The binder covers a patch of the target where aromatic and aliphatic side chains on strands meet loops rich in acidic residues, with a helix at one edge. The target is a DUF6881 domain-containing protein from Enterobacterales, and the binder is a nanobody.

Target sequence: MKYIKVHWDHLFDDEPTELYSEIDDSRYEVRKVEVFSTGELIFSDQSTPKDISTLGELPIPSLNEINKDSQFKAIYIDADEFENVWIKAIKK

Starting nanobody: QLQLVESGGGLVQAGGSLRLSCTASGRIGAMGWFRQGPGKEREFVASINLLGDKTYYADSVKGRFTISRDNAKNTLYLQMNSLKSEDTAVYYCAKANPTYSYGLLEYIEAYYVWGKGTRVTVSS

Structure prediction before any mutation:
């Protein structure tokens, strides 16, 4: 598994400003946390009903592709950083 | 729940123009227009990112259609010029999953909120 954090620079409160993704070897999301400027956390995993899941159905682009747009800053993170945000999201 | 409502469809002669609107009940992110012609699968028409500075078009509409947005009004537009009979379809607006705000906005799988559609009929 790889773990990605994307910062999205915008001023809207109804789009996430940070996205955390756990991706498989084919780069498909298996867990995801969206962080909003309001402090809200929205999470999805493979058990989340499809009508409310925010898991992507396409592979995540390479970090180089994501980072071509100055709105985004994408990095790989370790599993511990992902798990910390995951635990916060599911405890709400 | 975000709701998307398309309008502006109708009957138009070939060579004519129509402007479609998609009004959202809330703020919109990266957005797209898709269409489904008779007996066909839903296909990509055009997409636009959150800021409106990047647009993408299917080859079949490039140069004839223009996607735009007005974020203050939560509204997406599709200006359709030089219409052809092949453009006859139900047109849908859609909001992209925020994960694909970085790219892949030409793929239907990138979109998870859909409008009900507006019918466009181009007569010969």
């Amino acid at each position: 598994m790889k773990y990605i954090k994307v910062h999205w620079d915008h001023l809207f409160d109804d789009e996430p400003t940070e996205l955390y993704s756990e991706i498989d070897d084919s780069r498909y999301e298996v867990r995801k946390v969206e962080v909003f400027s309001t402090g809200e956390l929205i999470f999805s995993d493979q058990s989340t009903p499809k009508d409310i899941s925010t898991l992507g159905e396409l592979p995540i682009p390479s970090l180089n592709e994501i980072n071509k747009d100055s709105q985004f800053k994408a990095i790989y993170i370790d599993a511990d950083e992902f798990e910390n945000v995951w635990i916060k999201a599911i405890k709400k | 729940q975000l709701q998307l409502v398309e309008s502006g469809g109708g009957l138009v002669q070939a060579g004519g123009s129509l402007r479609l609107s998609c009004t959202a009940s809330g703020r919109i992110g990266a957005m797209g227009w898709f269409r489904q012609g008779p007996g066909k699968e839903r296909e990509f028409v055009a997409s636009i990112n959150l800021l409106g500075d990047k647009t993408y078009y299917a080859d079949s509409v490039k140069g004839r259609f223009t996607i735009s947005r007005d974020n203050a009004k939560n509204t997406l537009y599709l200006q359709m010029n030089s219409l052809k009979s092949e453009d006859t379809a139900v047109y849908y607006c859609a909001k992209a999953n925020p994960t694909y705000s970085y790219g892949l906005l030409e793929y239907i799988e990138a979109y998870y909120v859909w409008g009900k559609g507006t019918r466009v009929t181009v007569s010969s």

All structures and binding changes here come from a computational model, not from measurement. Numbering runs sequentially along each chain rather than by an antibody scheme. Each design edits the parent, the best nanobody so far, in its binding loops, CDR1 to CDR3.

## Design 1

In CDR3, Tyr107 rests on target Leu58 and Tyr112 on target Thr54, while Asp53 in CDR2 has no steady partner. What's the binding outcome of D53E/Y107A/Y112F?

Result: A predicted reduction. All three new side chains only graze the target, and binder Thr99 loses its hydrogen bond to target Glu29. Thinner packing may be the cause, though no single edit can be blamed.

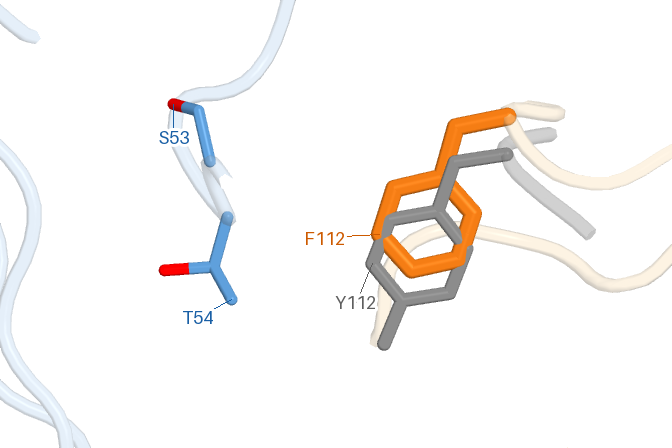
Y112F beside target Ser53 and Thr54, with the old side chain gray, the new one orange and target residues blue. The close-ups each come from a single predicted structure, whose polar contacts are dashed; the discussion ignores those that don't recur across predictions.

## Design 2

Pro98 in CDR3 lies against target Pro16. How does P98I compare with the parent?

Result: It is predicted to outperform the parent, and replaces it. The pose shifts, and Ile98 meets target Trp8 and Phe72, aromatic strand residues that plausibly suit a branched hydrocarbon. Binder Arg27 also gains a salt bridge to target Glu15.

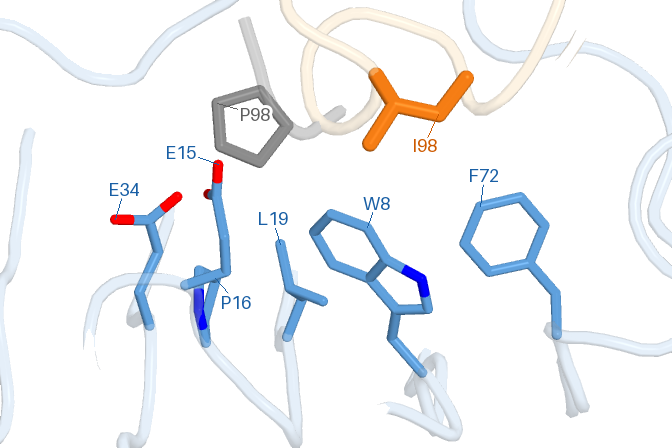
P98I among target Trp8, Pro16, Leu19 and Phe72.

## Design 3

Thr99 in CDR3 now touches target Trp8 and Leu19, and its backbone hydrogen-bonds to target Lys32. Does T99Q leave binding unchanged?

Result: No, predicted binding drops sharply. The binder cannot be placed reliably, so no contacts explain the loss. Glutamine may be too long for this site.

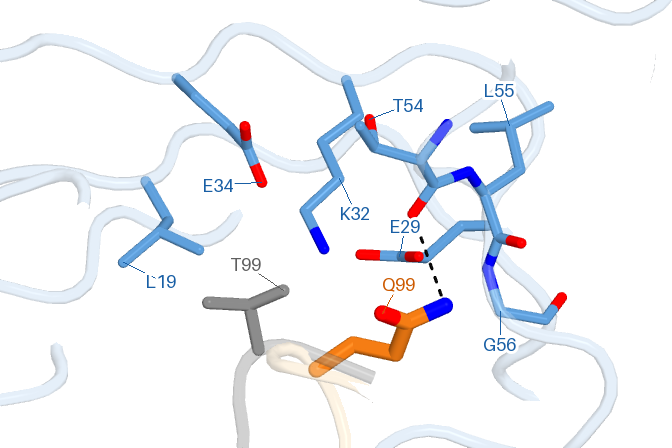
T99Q near target Leu19, Glu29 and Lys32.

## Design 4

Serine keeps the hydroxyl but lacks the methyl of binder Thr99, which sits against target Trp8 and Leu19. What's the binding outcome of T99S?

Result: A large predicted reduction. Ser99 hydrogen-bonds to target Glu29 and Lys32, but the pose moves and binder Ile98 leaves target Phe72. The methyl may help hold this parent's arrangement together.

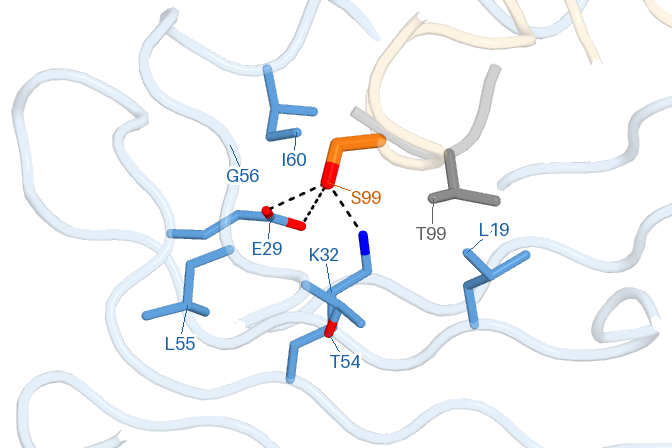
T99S with target Leu19, Glu29, Lys32 and Ile60.

## Design 5

Arg27 in CDR1 forms salt bridges with target Asp14 and Glu15, Leu51 in CDR2 brushes target Asp69 and Ser70, and binder Thr99 touches target Trp8 and Leu19. How does R27G/L51N/T99V fare against the parent?

Result: It is expected to fall far short. Asn51 hydrogen-bonds to target Asp69 and Gln71, and Val99 meets target Ile60, but Gly27 cannot keep the salt bridges. In the shifted pose, binder Tyr102 also loses much of its packing. Either loss could matter.

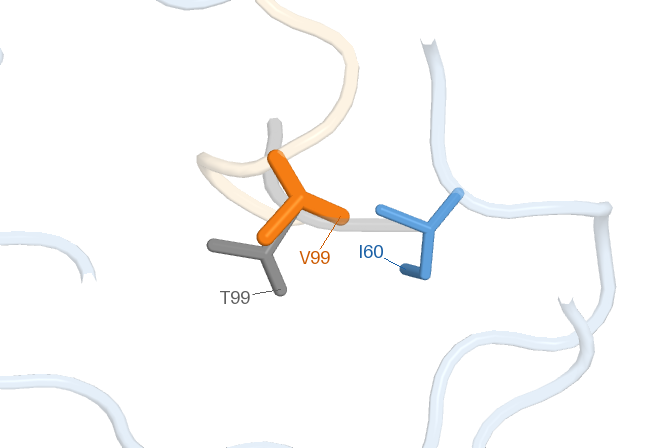
T99V beside target Ile60, with the old binder laid onto the new pose.

## Design 6

Besides pairing with target Asp14 and Glu15, binder Arg27 leans on target Phe12. Does R27T leave binding unchanged?

Result: No, computed binding falls steeply. Thr27 touches target Phe12 and Glu15 and hydrogen-bonds to Asp14 through both side chain and backbone. However, its salt bridges are gone, and a pose shift strips binder Thr99 of its earlier contacts, which may outweigh the new bonds.

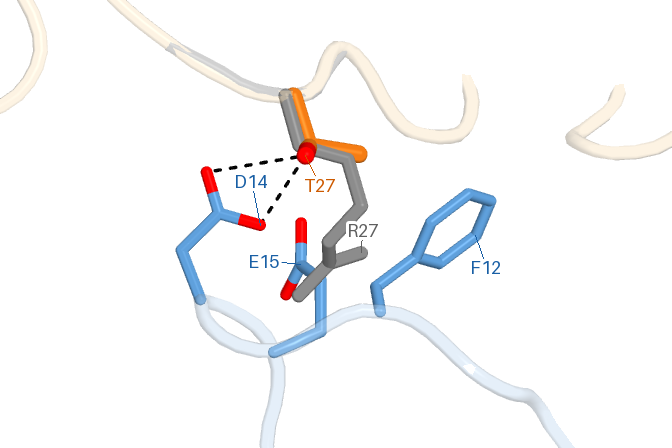
R27T near target Phe12, Asp14 and Glu15, with the old binder overlaid on the new pose.

## Design 7

Binder Thr99 is neutral and nestles against target Trp8 and Leu19. What's the binding outcome of T99D?

Result: A large modelled reduction. The pose changes, Asp99 sits close to target Glu15, and binder Ile98 loses target Phe72. Repulsion between the two acids is a likely contributor.

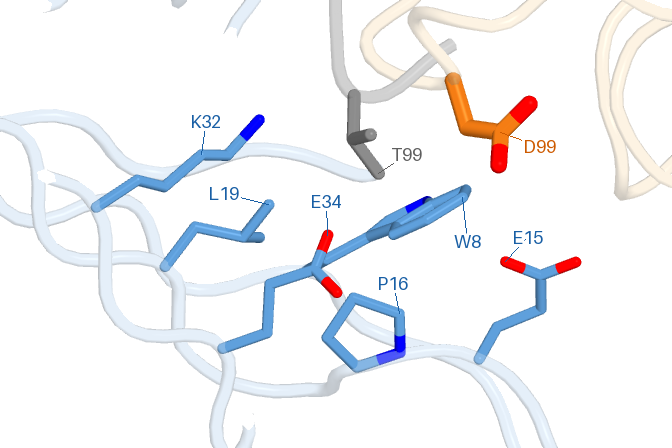
T99D among target Trp8, Glu15, Leu19 and Lys32.

## Design 8

Leu104 in CDR3 covers target Leu58 and Pro61. How does L104K measure up to the parent?

Result: It is predicted to underperform badly. No dependable pose emerges, so the reason is a guess: a long, positively charged side chain may fit poorly beside these nonpolar residues.

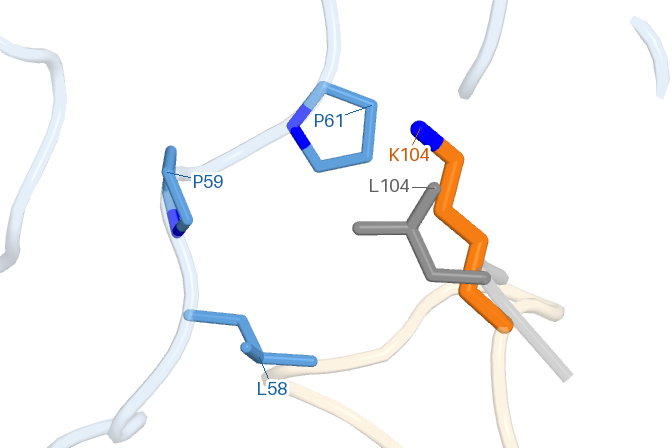
L104K beside target Leu58, Pro59 and Pro61.

## Design 9

Binder Arg27 pairs with target Asp14 and Glu15. In CDR3, Ile98 contacts target Trp8 and Phe72, and Tyr100 lies on target Gly56. Does R27T/I98P/Y100D leave binding unchanged?

Result: No, predicted binding goes up, and this becomes the parent. In a new pose, Asp100 hydrogen-bonds to the backbone of target Glu57 and Leu58, Thr27 bonds to target Asp14, and the restored Pro98 meets target Trp8 and Pro16. Binder Lys95 gains a salt bridge to target Glu15. Since R27T alone hurts and I98P undoes an earlier gain, Asp100 or the combination may be responsible, but no design separates these possibilities.

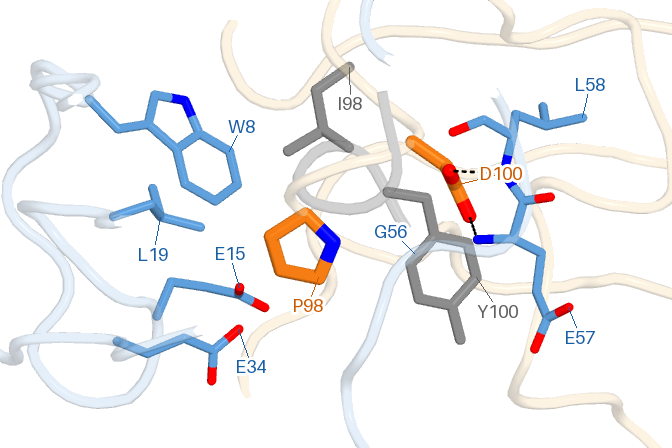
Y100D and I98P with target Trp8, Gly56, Glu57 and Leu58.

## Design 10

In this parent, binder Leu104 only skims target Leu58. What's the binding outcome of L104N?

Result: A predicted improvement, and the edit is carried forward. Asn104 settles against target Leu58 and hydrogen-bonds to the backbone of target Pro59, so its short amide probably anchors a loosely held spot. Binder Asn49 and Leu51 also gain hydrogen bonds, to target Asp69 and Gln71 respectively.

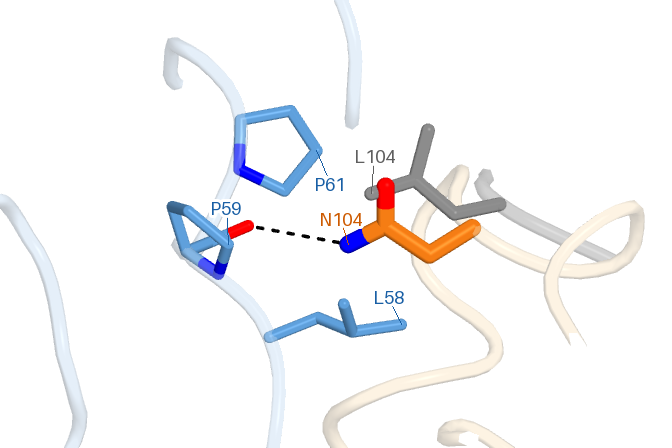
L104N next to target Leu58, Pro59 and Pro61.

## Design 11

Binder Thr99 now hydrogen-bonds to target Glu29 and Lys32 and touches target Gly56 and Ile60. How does T99S compare with this parent?

Result: It is predicted to roughly match the parent, which stays. Ser99 keeps both hydrogen bonds while giving up packing. The hydroxyl seems to matter most in this pose, whereas the same edit is costly in design 4.

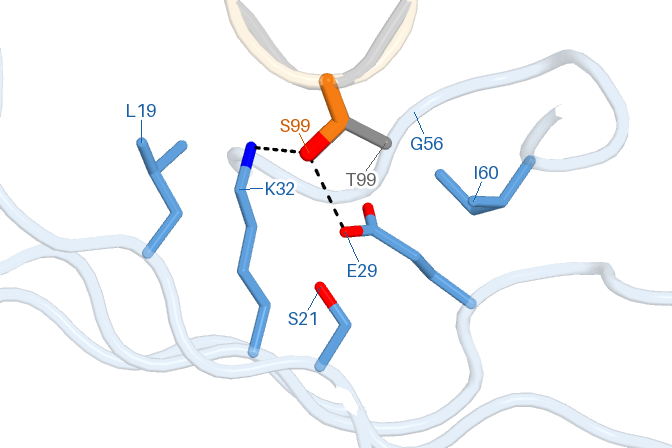
T99S among target Glu29, Lys32, Gly56 and Ile60.

## Design 12

Gly29 in CDR1 scarcely reaches target Glu15. Does G29S leave binding unchanged?

Result: Yes, computed binding is about the same, and glycine stays. Ser29 fits against target Trp8 and Glu15, but the extra contact apparently adds little.

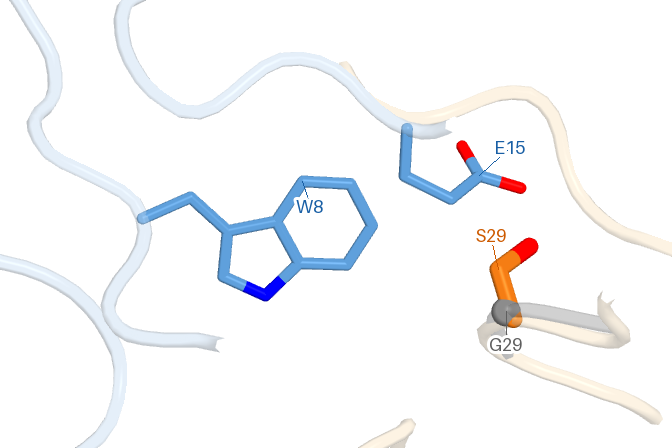
G29S beside target Trp8 and Glu15.

## Design 13

Tyr102 in CDR3 sits among target Val6, Ile60, Pro61, Ile66 and Phe72. What's the binding outcome of Y102V?

Result: A large predicted reduction. Val102 retains the last three partners but misses target Val6 and Ile60, and CDR2 loses contacts too. Valine is probably too small to fill this hydrophobic pocket.

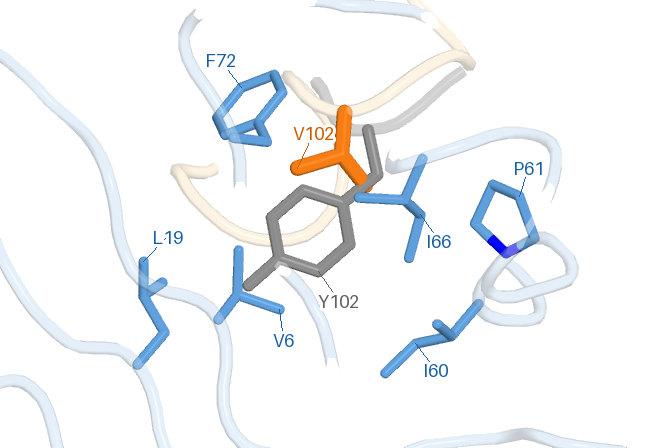
Y102V among target Val6, Ile60, Pro61, Ile66 and Phe72.

## Design 14

Binder Thr99 bonds to both an acid and a base, target Glu29 and Lys32. How does T99D fare against this parent?

Result: It is expected to do far worse. Asp99 forms a salt bridge with target Lys32 but brings its charge close to target Glu29. A hydroxyl can both donate and accept hydrogen bonds, while a carboxylate likely satisfies one partner and repels the other.

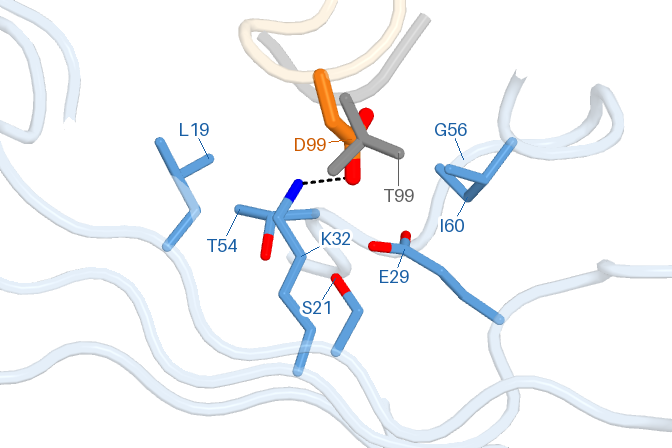
T99D near target Glu29, Lys32 and Ile60.

## Design 15

Gly26 in CDR1 grazes target Asp14, binder Asp53 lies near the like-charged target Asp69, and binder Thr99 links target Glu29 and Lys32. Does G26Y/D53Y/T99Q leave binding unchanged?

Result: No, modelled binding goes down. Tyr26 rests on target Asp14, Tyr53 hydrogen-bonds to target Asp69 and Gln71, and Gln99 keeps both polar partners. Yet binder Thr27 and Asn49 lose their bonds to target Asp14 and Asp69, suggesting that the bulkier residues displace useful neighbours.

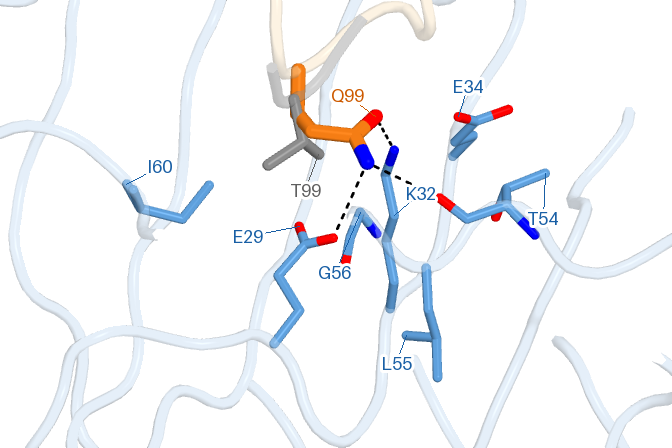
T99Q with target Glu29, Lys32, Thr54 and Ile60.

## Design 16

Binder Gly29, lacking a side chain, makes only faint contact with target Glu15. What's the binding outcome of G29Y?

Result: A large computed reduction. Tyr29 reaches target Trp8 and Glu15, as serine does, but binder Leu50 loses target Trp8, and binder Thr27 and Leu51 each lose a backbone hydrogen bond. The ring probably crowds a space that tolerates a small residue.

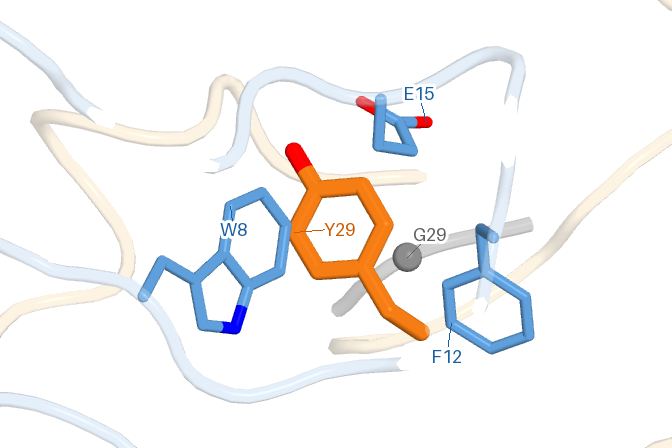
G29Y near target Trp8, Phe12 and Glu15.

## Design 17

Binder Thr27 bonds to target Asp14, Leu50 in CDR2 lies on target Trp8 and Phe12, and Gly103 in CDR3 just reaches target Pro61. How does T27M/L50N/G103Y compare with the parent?

Result: It is predicted to underperform by a wide margin, with no trustworthy pose to inspect. Lost hydrogen bonding, lost hydrophobic contact and added bulk are all possible causes.

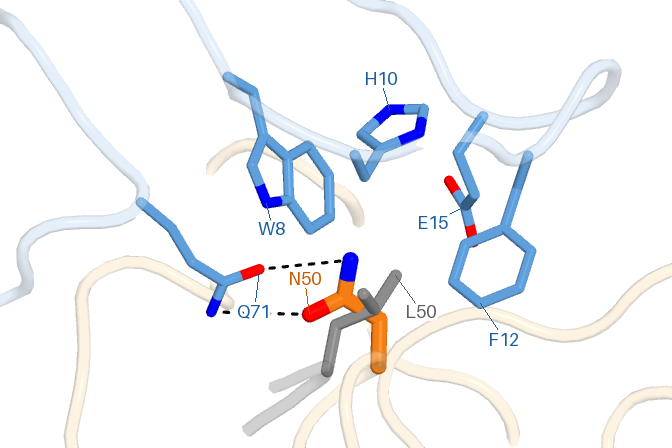
L50N among target Trp8, His10, Phe12 and Gln71.

## What does this target want from a binder?

The best overall is design 10, which differs from the start by R27T/Y100D/L104N and is predicted to bind far better.

Final nanobody: QLQLVESGGGLVQAGGSLRLSCTASGTIGAMGWFRQGPGKEREFVASINLLGDKTYYADSVKGRFTISRDNAKNTLYLQMNSLKSEDTAVYYCAKANPTDSYGNLEYIEAYYVWGKGTRVTVSS

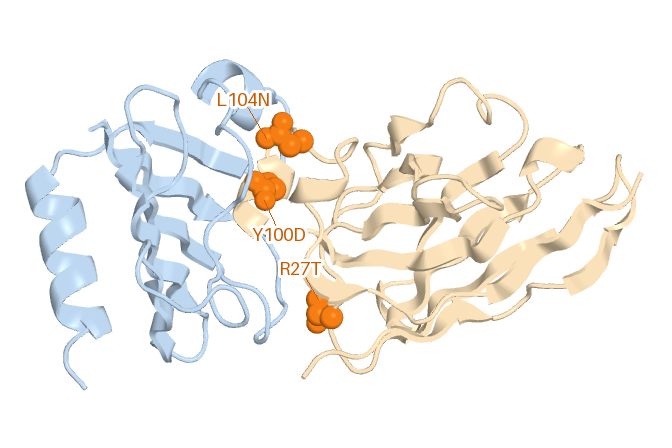
The final complex, with the target pale blue, the binder pale orange and side chains that differ from the start as orange spheres.

The predictions favor a CDR3 that combines a large hydrophobic anchor with short polar side chains. Binder Tyr102 fills the pocket around target Val6, Ile60 and Phe72. A small hydroxyl residue at binder position 99 serves target Glu29 and Lys32, with threonine the safer choice across poses. Binder Asp100 and Asn104 grip the target backbone from Glu57 to Pro59, though only the benefit of Asn104 is shown on its own.

Around this core, the favored pose has binder Leu50 and Pro98 covering target Trp8, while binder Thr27 and Lys95 engage target Asp14 and Glu15. The choices at binder positions 27 and 98 appear to depend on the rest of the design.

The predictions argue against an acid or a longer side chain at binder position 99, bulk at 29, a small residue at 102 and lysine at 104. They also caution against judging an edit by its new contacts alone, since several designs gain bonds locally while losing others across the interface.